Designing a nanobody against an Actinomycetota dehydrogenase domain protein

The surface this nanobody covers is made of helices, strands and adjoining loops, with hydrophobic side chains lying among charged and polar ones. It belongs to a D-isomer specific 2-hydroxyacid dehydrogenase catalytic domain-containing protein from Actinomycetota. Every structure and binding effect described here is computed, not measured.

Target sequence: MSVVAYAPDLIDRSKLSAAAPELRFVNRPGDLAAAAVGAELVVVDLARPGVLEVLAEVTAVARVIGFGSHVDRATLEQADAAGCEAMPRSQFFRSLGELLSP

Starting nanobody: EVQLVESGGGLVQPGGSLRLSCAASGFTFDRKSMSWVRQAPGKGLEWVAVIDSFGVNIDYVDSVKGRFTISRDNAKKSLYLQMNSLRAEDTAVYYCARRRNYLGYDDLEAIDVRGQGTLVTVSS

Modelled complex:
């Protein structure tokens, strides 16, 4: 499965790489839409500045999962409205191996 | 137009089995989390089971764990509930429901579309 991710936290990146060894990281939210072309899945950390602003553009070209804080309902709701499959962080990382597996 | 159409309800003896089906149309089924909810006679609506768009995150209300299995077929735009070891307290109208991904699994406010329901009666 071709996966592109924007997740700058080093622990999160380690977990993502372990689950999807062929995963590609981007370093800026503004790079997501271009990197998403041809990707089967895009994964984004919704807590990071700039991510919500680009979501509509990214969801137009790829399937997007976004993870964020369960107490930040406004962020999760905004991501969902932009076409992102938003979920709480704990739900995402609990099921990570299955979500990123073909 | 968004539609959810349930089928497979009926009368069954305690200990029996039924398989409920739900045909979905009018939306991108493979991008939405889905639920089964039920309403027993004279009772409020109760969440029964949830399955995410990937078929990965699955959960059940405690009273049905081990007896009911939710599944989906995204190619057929269909949701299922296999109900085994049925008990009298499982008697209810069962509804297929589409839900928002980001709310809690048992949060009925997450439901944004619900079907007409199919009646399941568990009786001797």
């Amino acid at each position: 499965m071709s996966v592109v991710a924007y997740a700058p936290d080093l622990i999160d990146r380690s977990k993502l790489s372990a689950a999807a060894p062929e995963l590609r990281f981007v370093n800026r939210p503004g790079d997501l839409a271009a990197a998403a072309v041809g990707a089967e899945l895009v994964v984004v950390d919704l807590a990071r500045p700039g991510v919500l602003e680009v979501l509509a553009e990214v969801t137009a070209v790829a399937r997007v999962i976004g993870f964020g804080s369960h107490v930040d309902r406004a962020t999760l709701e905004q991501a969902d409205a932009a076409g992102c499959e938003a979920m709480p962080r704990s739900q995402f990382f609990r099921s990570l191996g299955e979500l990123l597996s073909p | 137009e968004v539609q959810l159409v349930e089928s497979g309800g009926g009368l069954v003896q305690p200990g029996g089995s039924l398989r409920l089906s739900c045909a979905a149309s009018g939306f991108t089924f493979d991008r939405k989390s889905m639920s089964w909810v039920r309403q027993a006679p004279g009772k409020g609506l109760e969440w029964v089971a949830v399955i995410d768009s990937f078929g990965v995150n699955i959960d059940y209300v405690d009273s049905v764990k081990g007896r009911f299995t939710i599944s989906r077929d995204n190619a057929k735009k269909s949701l299922y509930l296999q109900m085994n070891s049925l008990r009298a307290e499982d008697t209810a109208v069962y509804y297929c429901a589409r839900r928002r991904n980001y709310l809690g699994y048992d949060d009925l406010e997450a439901i944004d579309v619900r079907g007409q329901g199919t009646l399941v009666t568990v009786s001797s």

Numbering runs sequentially along each chain, without an antibody scheme. In the binder's CDR1 loop, Asp30 and Arg31 meet target Arg63. In CDR2, Ser53 and Asn57 supply hydrogen bonds, while Phe54 and Val56 lie against target Leu99. In CDR3, Tyr102 and Leu103 rest on a target helix, and Tyr105 touches target Gln91. Each mutant is built on and compared with the working design, meaning the best so far.

Problem: Is the combination S33A, V56T, N57Y and E109G neutral as far as binding goes?

Solution: No, it is predicted to be highly detrimental. In the working design, Val56 lies against target Glu98 and Leu99, and Asn57 touches target Gln91 and hydrogen-bonds to Ser95. Binder Ser33 and Glu109 make no lasting contact. A more polar threonine and a bulkier tyrosine may spoil the CDR2 fit, but the mutant cannot be placed reliably on the target.

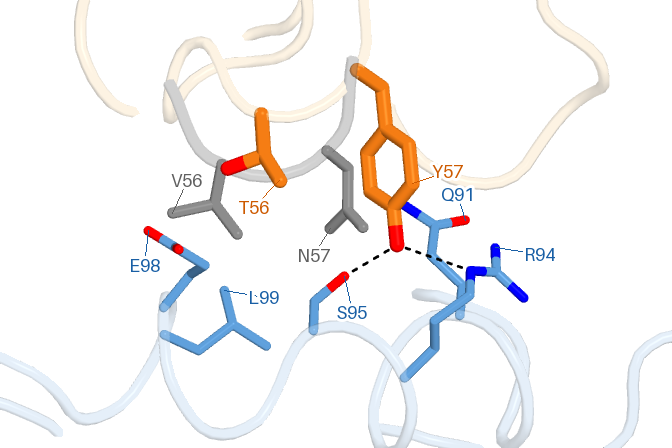
Binder N57Y and V56T near target Gln91, Ser95, Glu98 and Leu99, with old side chains gray, new ones orange and target residues blue. Only one of the repeated predictions is pictured each time, with dashes for its possible hydrogen bonds; the text goes by what most predictions agree on, which may be fewer bonds.

Problem: Are R31H, V56T, N57Y and Y102L together likely to strengthen binding?

Solution: No, they are expected to weaken it greatly. The same CDR2 pair now comes with the loss of binder Arg31, which leans on target Arg63, and binder Tyr102, which covers target Leu76, Glu77 and Asp80. With all three loops altered and the new contacts uncertain, no single substitution can be blamed.

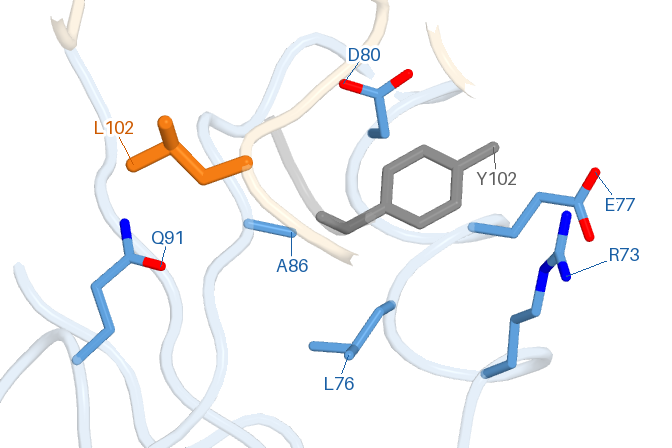
Binder Y102L, overlaid on the earlier pose, near target Leu76, Glu77 and Asp80.

Problem: Describe how the R31S, V56I, Y102N mutant binds compared with the working design.

Solution: It is predicted to bind far more weakly. Isoleucine keeps binder position 56 hydrophobic, but serine and asparagine are much shorter than the residues they replace. They may fall short of target Arg63 and the Leu76 helix, although no dependable structure confirms this.

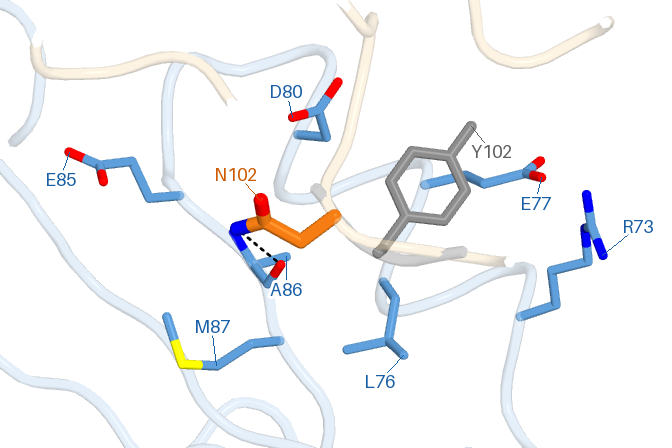
Binder Y102N near target Leu76, Glu77 and Asp80.

Problem: Would the S53Q, N101R, Y102F, Y105N mutant be a stronger or a weaker candidate for binding?

Solution: Much weaker, by prediction. Binder Ser53 hydrogen-bonds to target Arg63 and Glu85, an arrangement that a longer glutamine may be unable to keep. The mutant also takes the ring away from target Gln91, removes the hydroxyl of binder Tyr102, and puts a long arginine where binder Asn101 only grazes target Glu85 and Ala86. Its own contacts are unresolved.

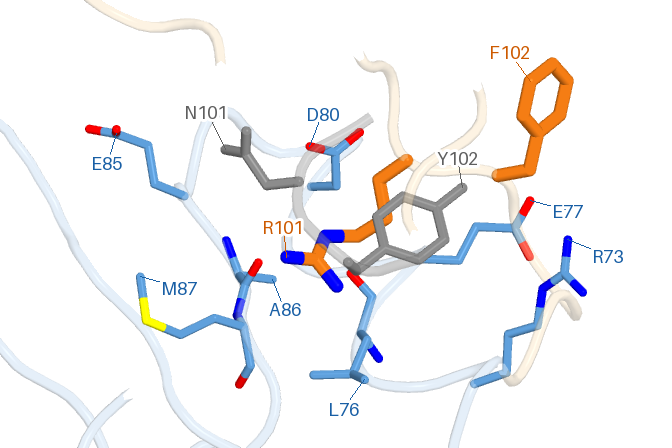
Binder Y102F and N101R, overlaid on the earlier pose, near target Leu76, Asp80, Glu85 and Ala86.

Problem: Is the combination R31Y, S53Y, F54E and Y102W neutral for binding?

Solution: No, the computed effect is severely detrimental. Binder Phe54 sits against target Arg63, Ile65 and Leu99, and a charged glutamate probably suits the two hydrophobic residues poorly. Large rings at binder positions 31, 53 and 102 may add crowding, but no clear binding arrangement emerges.

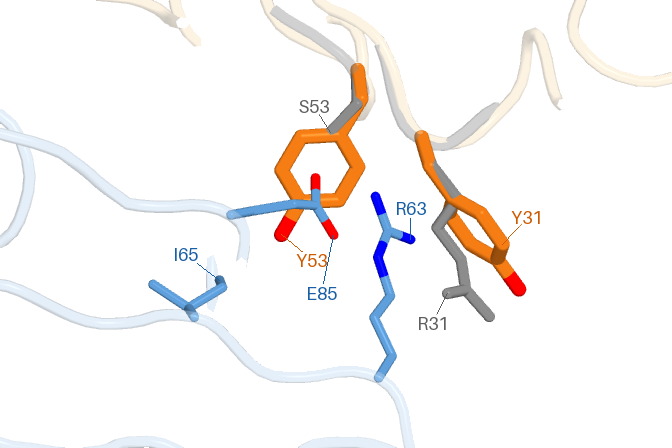
Binder R31Y and S53Y, overlaid on the earlier pose, near target Arg63, Ile65 and Glu85.

Problem: Are D30S, I58T, L103W and G104P likely to strengthen binding?

Solution: No, they are predicted to weaken it. Binder Asp30 bonds to target Arg63 through its backbone, which serine could also do. Binder Leu103 touches target Arg73, while binder Ile58 and Gly104 have no stable partner. Bulky tryptophan and rigid proline could reshape CDR3, but the mutant's position is uncertain and the contacts do not explain the loss.

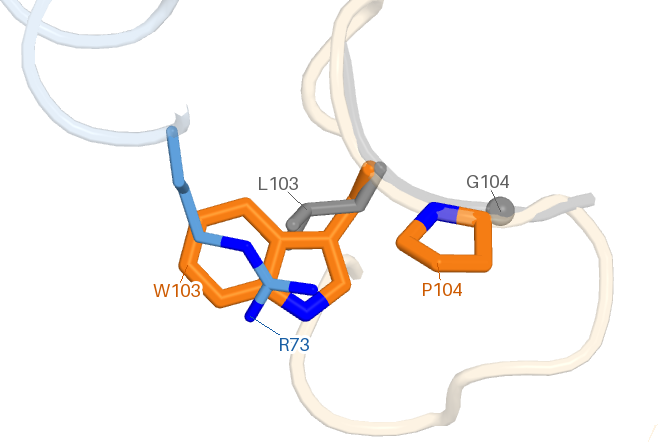
Binder L103W and G104P near target Arg73.

Problem: Describe how the D30S, L103W, L108V mutant binds relative to the working design.

Solution: Its modelled binding is weaker, so the starting sequence remains the working design. Binder Leu108 has no regular contact with the target, and the mutant has no trustworthy placement. Tryptophan may fit poorly where leucine meets target Arg73, at least in this version of the loop, but it is not tested alone.

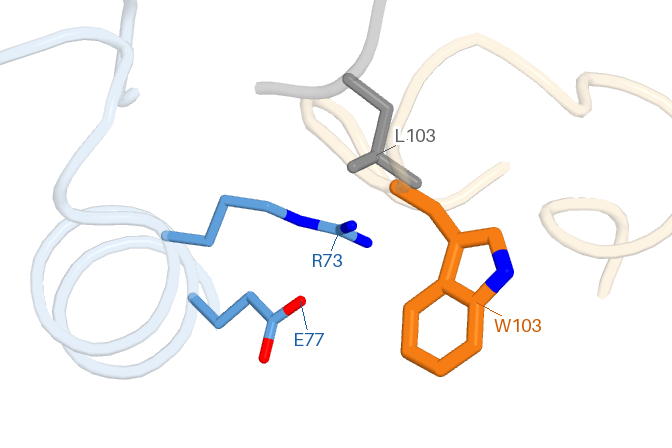
Binder L103W near target Arg73 and Glu77.

Problem: Would the Y102L, L103W, G104P mutant be a stronger or a weaker candidate?

Solution: Far stronger, the prediction suggests, and it becomes the working design. Whereas binder Tyr102 covers target Leu76, Glu77 and Asp80, the new leucine only brushes Asp80, Ala86 and Met87. Binder Trp103 lies against target His70, Leu76 and Pro88 and hydrogen-bonds to the His70 backbone, a role suited to a broad ring system with an NH group. Binder Pro104 takes over the contact with target Arg73 from the old Leu103.

Elsewhere, binder Asn101 settles against target Asp80, and binder Asp107 forms a salt bridge with target Arg73, though close to the like-charged Glu77. L103W and G104P appear earlier in a losing mutant that keeps Tyr102, so the smaller leucine may make room for tryptophan to reach target Leu76. This is an inference, since that mutant also carries other substitutions.

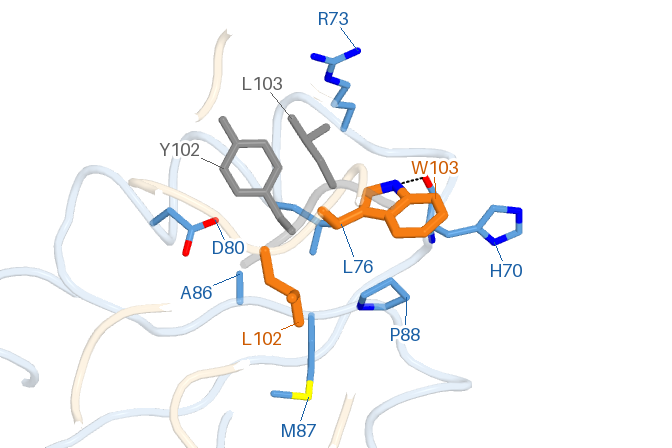
Binder Y102L and L103W near target His70, Leu76, Asp80 and Pro88.

Problem: Is adding D30S, F54W, R100K and D107S a neutral change for binding?

Solution: No, it is predicted to be beneficial, and all four substitutions enter the working design. Binder Trp54 keeps the phenylalanine's contacts with target Arg63, Ile65 and Leu99 and extends to Glu85. Binder Ser30 retains the backbone bond to target Arg63, and binder Lys100 skims target Asp80 just as arginine does. D107S gives up the salt bridge to target Arg73 but also removes a negative charge near Glu77. The larger ring and reduced repulsion may both help, though their shares cannot be separated.

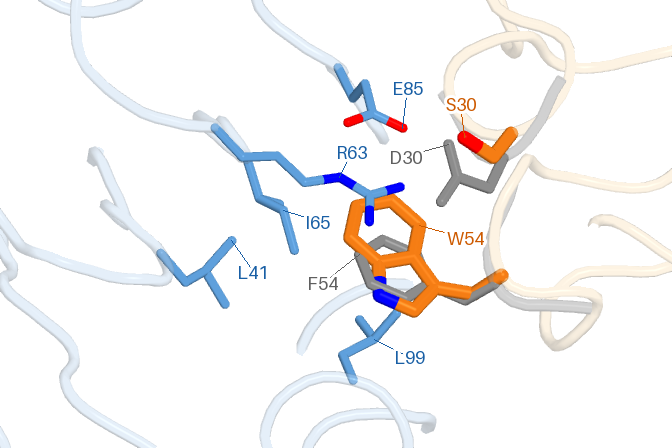
Binder F54W and D30S near target Arg63, Ile65, Glu85 and Leu99.

Problem: Are R31G, S53P, L102Y and Y105D likely to strengthen binding?

Solution: No, predicted binding falls sharply, with no settled placement. Proline lacks the hydroxyl that binder Ser53 offers target Arg63 and Glu85, while glycine and aspartate offer less surface to target Arg63 and Gln91. Restoring binder Tyr102 might also crowd the neighboring Trp103.

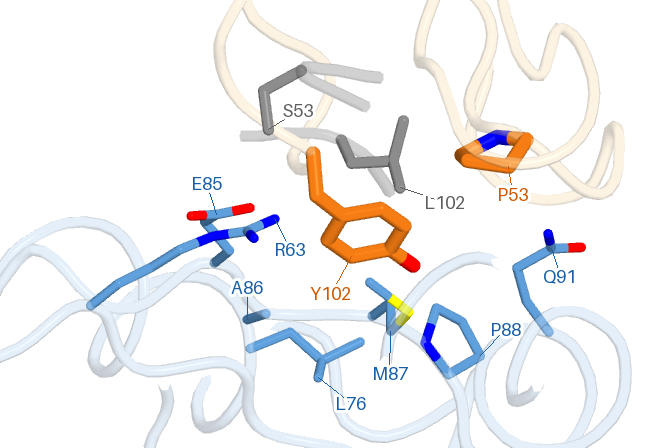
Binder L102Y and S53P near target Arg63, Leu76, Glu85 and Met87.

Problem: Describe how the S30T, R31T, P104Q mutant binds compared with the working design.

Solution: It is computed to bind much more weakly. Binder Ser30 and Arg31 both meet target Arg63, and binder Pro104 rests on target Arg73. The new contacts are unknown, but lost arginine packing or a more flexible CDR3 could outweigh any relief from separating two positive charges.

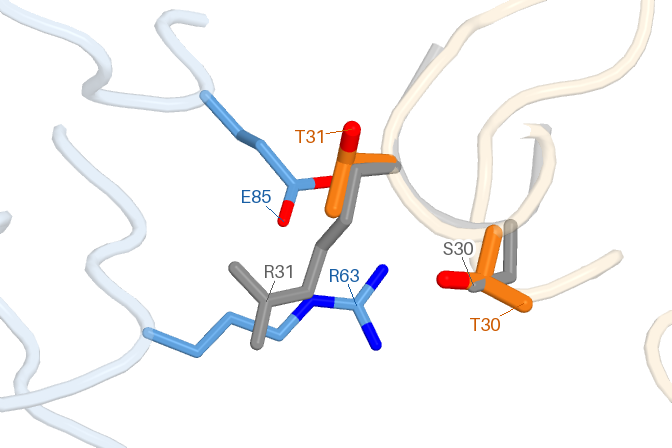
Binder R31T and S30T near target Arg63 and Glu85.

Problem: Would the R31E, S53W, L102W, P104S mutant be a stronger or a weaker candidate?

Solution: Far weaker, as modelled. Glutamate at binder position 31 could in principle attract target Arg63. However, it arrives with tryptophans in place of the binder's small, hydrogen-bonding Ser53 and lightly touching Leu102, and without the proline against target Arg73. No reliable structure results, so the value of the charge reversal alone stays open.

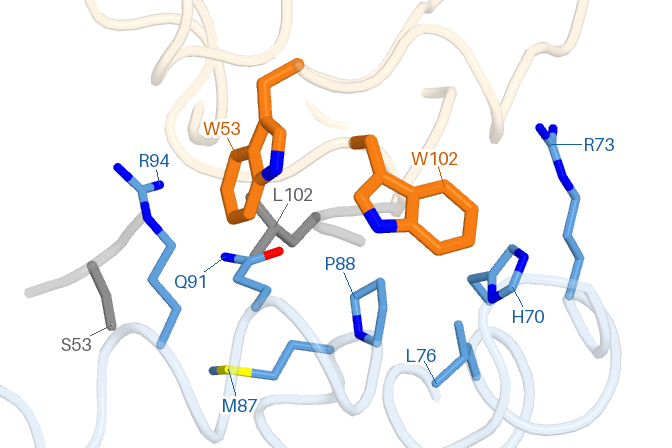
Binder L102W and S53W, with target His70, Leu76, Met87 and Pro88.

Problem: Is the combination R31Y, V56N and Y105L neutral for binding?

Solution: No, it is expected to be very detrimental. In the working design, Arg31 touches target Arg63, Val56 now lies against target Ser95 and Glu98, and Tyr105 meets target Gln91. Changing the shape of all three side chains may loosen this packing, though where the replacements sit is unclear.

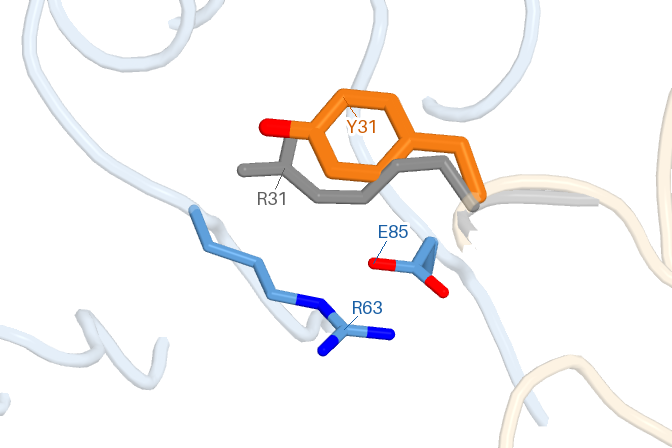
Binder R31Y, overlaid on the earlier pose, near target Arg63 and Glu85.

Problem: Are R31D, S53N and W54N likely to strengthen binding?

Solution: No, they are predicted to weaken it greatly. All three original residues contact target Arg63, and the mutant has no well-defined fit. A small, polar asparagine probably cannot cover target Ile65 and Leu99 as binder Trp54 does, and an opposite charge for target Arg63 does not rescue the combination.

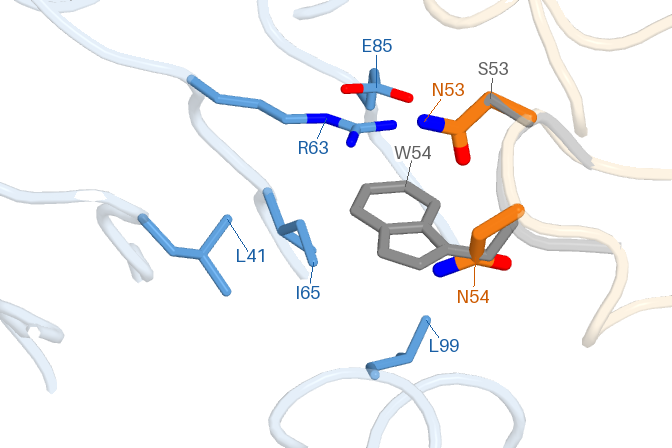
Binder W54N and S53N, overlaid on the earlier pose, near target Arg63, Ile65, Glu85 and Leu99.

Problem: Describe how the K100V, L102F, W103R, S107R mutant binds relative to the working design.

Solution: Its predicted binding is far weaker. Binder Lys100 and Leu102 touch the target only lightly, and Ser107 has no consistent partner. That makes W103R the main suspect, since it trades the ring against target His70, Leu76 and Pro88 for a flexible, charged chain. The substitution is not isolated, however, and the new contacts cannot be assigned.

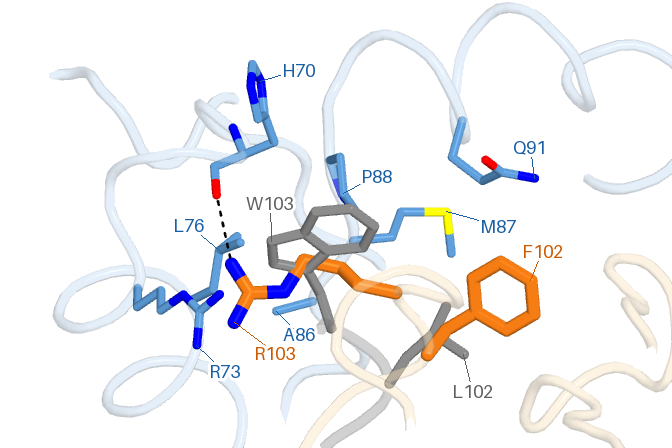
Binder W103R and L102F near target His70, Arg73, Leu76 and Pro88.

Problem: Would the S30T, R31Y, N101S, Y105P mutant be a stronger or a weaker candidate?

Solution: Much weaker, according to the prediction, so the working design stands. The replaced binder residues meet target Arg63, Asp80 and Gln91. Serine may be too short to reach Asp80, and proline both removes the ring beside Gln91 and constrains the CDR3 backbone. Without a credible structure, these explanations remain tentative.

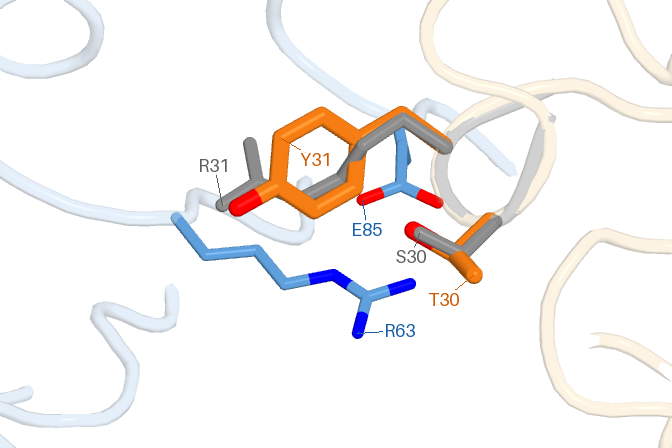
Binder R31Y and S30T, overlaid on the earlier pose, near target Arg63 and Glu85.

The best design overall carries D30S, F54W, R100K, Y102L, L103W, G104P and D107S. It is predicted to bind far better than the starting nanobody, and its interface is modelled with confidence.

Final sequence: EVQLVESGGGLVQPGGSLRLSCAASGFTFSRKSMSWVRQAPGKGLEWVAVIDSWGVNIDYVDSVKGRFTISRDNAKKSLYLQMNSLRAEDTAVYYCARRKNLWPYDSLEAIDVRGQGTLVTVSS

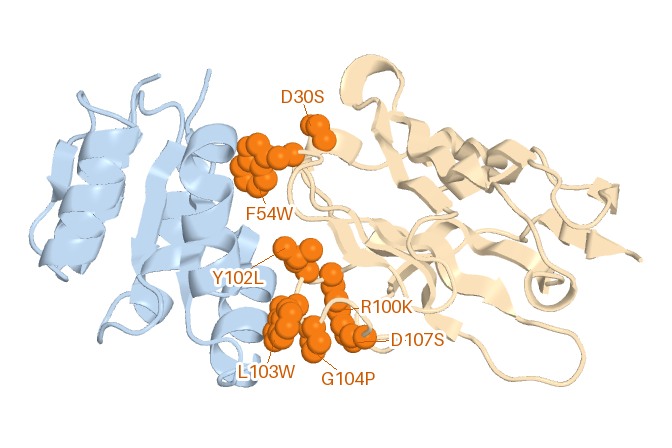
The whole final complex, with the target pale blue, the binder pale orange and side chains that differ from the start as orange spheres.

The predictions favor a binder that sets large aromatic side chains on two patches of this target. Binder Trp54 covers target Arg63, Ile65, Glu85 and Leu99, beside a small Ser53 that hydrogen-bonds to the two charged residues. Binder Trp103 covers target His70, Leu76 and Pro88 and bonds to the His70 backbone. It is favored in the company of Leu102 and Pro104, so these three binder residues are best treated as a unit.

Around these patches, the favored binder keeps its position 30 backbone and long Arg31 against target Arg63, a compact Val56 against target Ser95 and Glu98, a polar Asn101 against target Asp80, and Asn57 and aromatic Tyr105 against target Gln91. The predictions disfavor combinations that put polar or charged side chains in place of the binder's rings at 54 or 103, enlarge Ser53, or replace Val56, Tyr105 or Arg31, even though that arginine sits near a like charge. Because every mutant changes several residues, these preferences are firmer for the combinations than for any one position.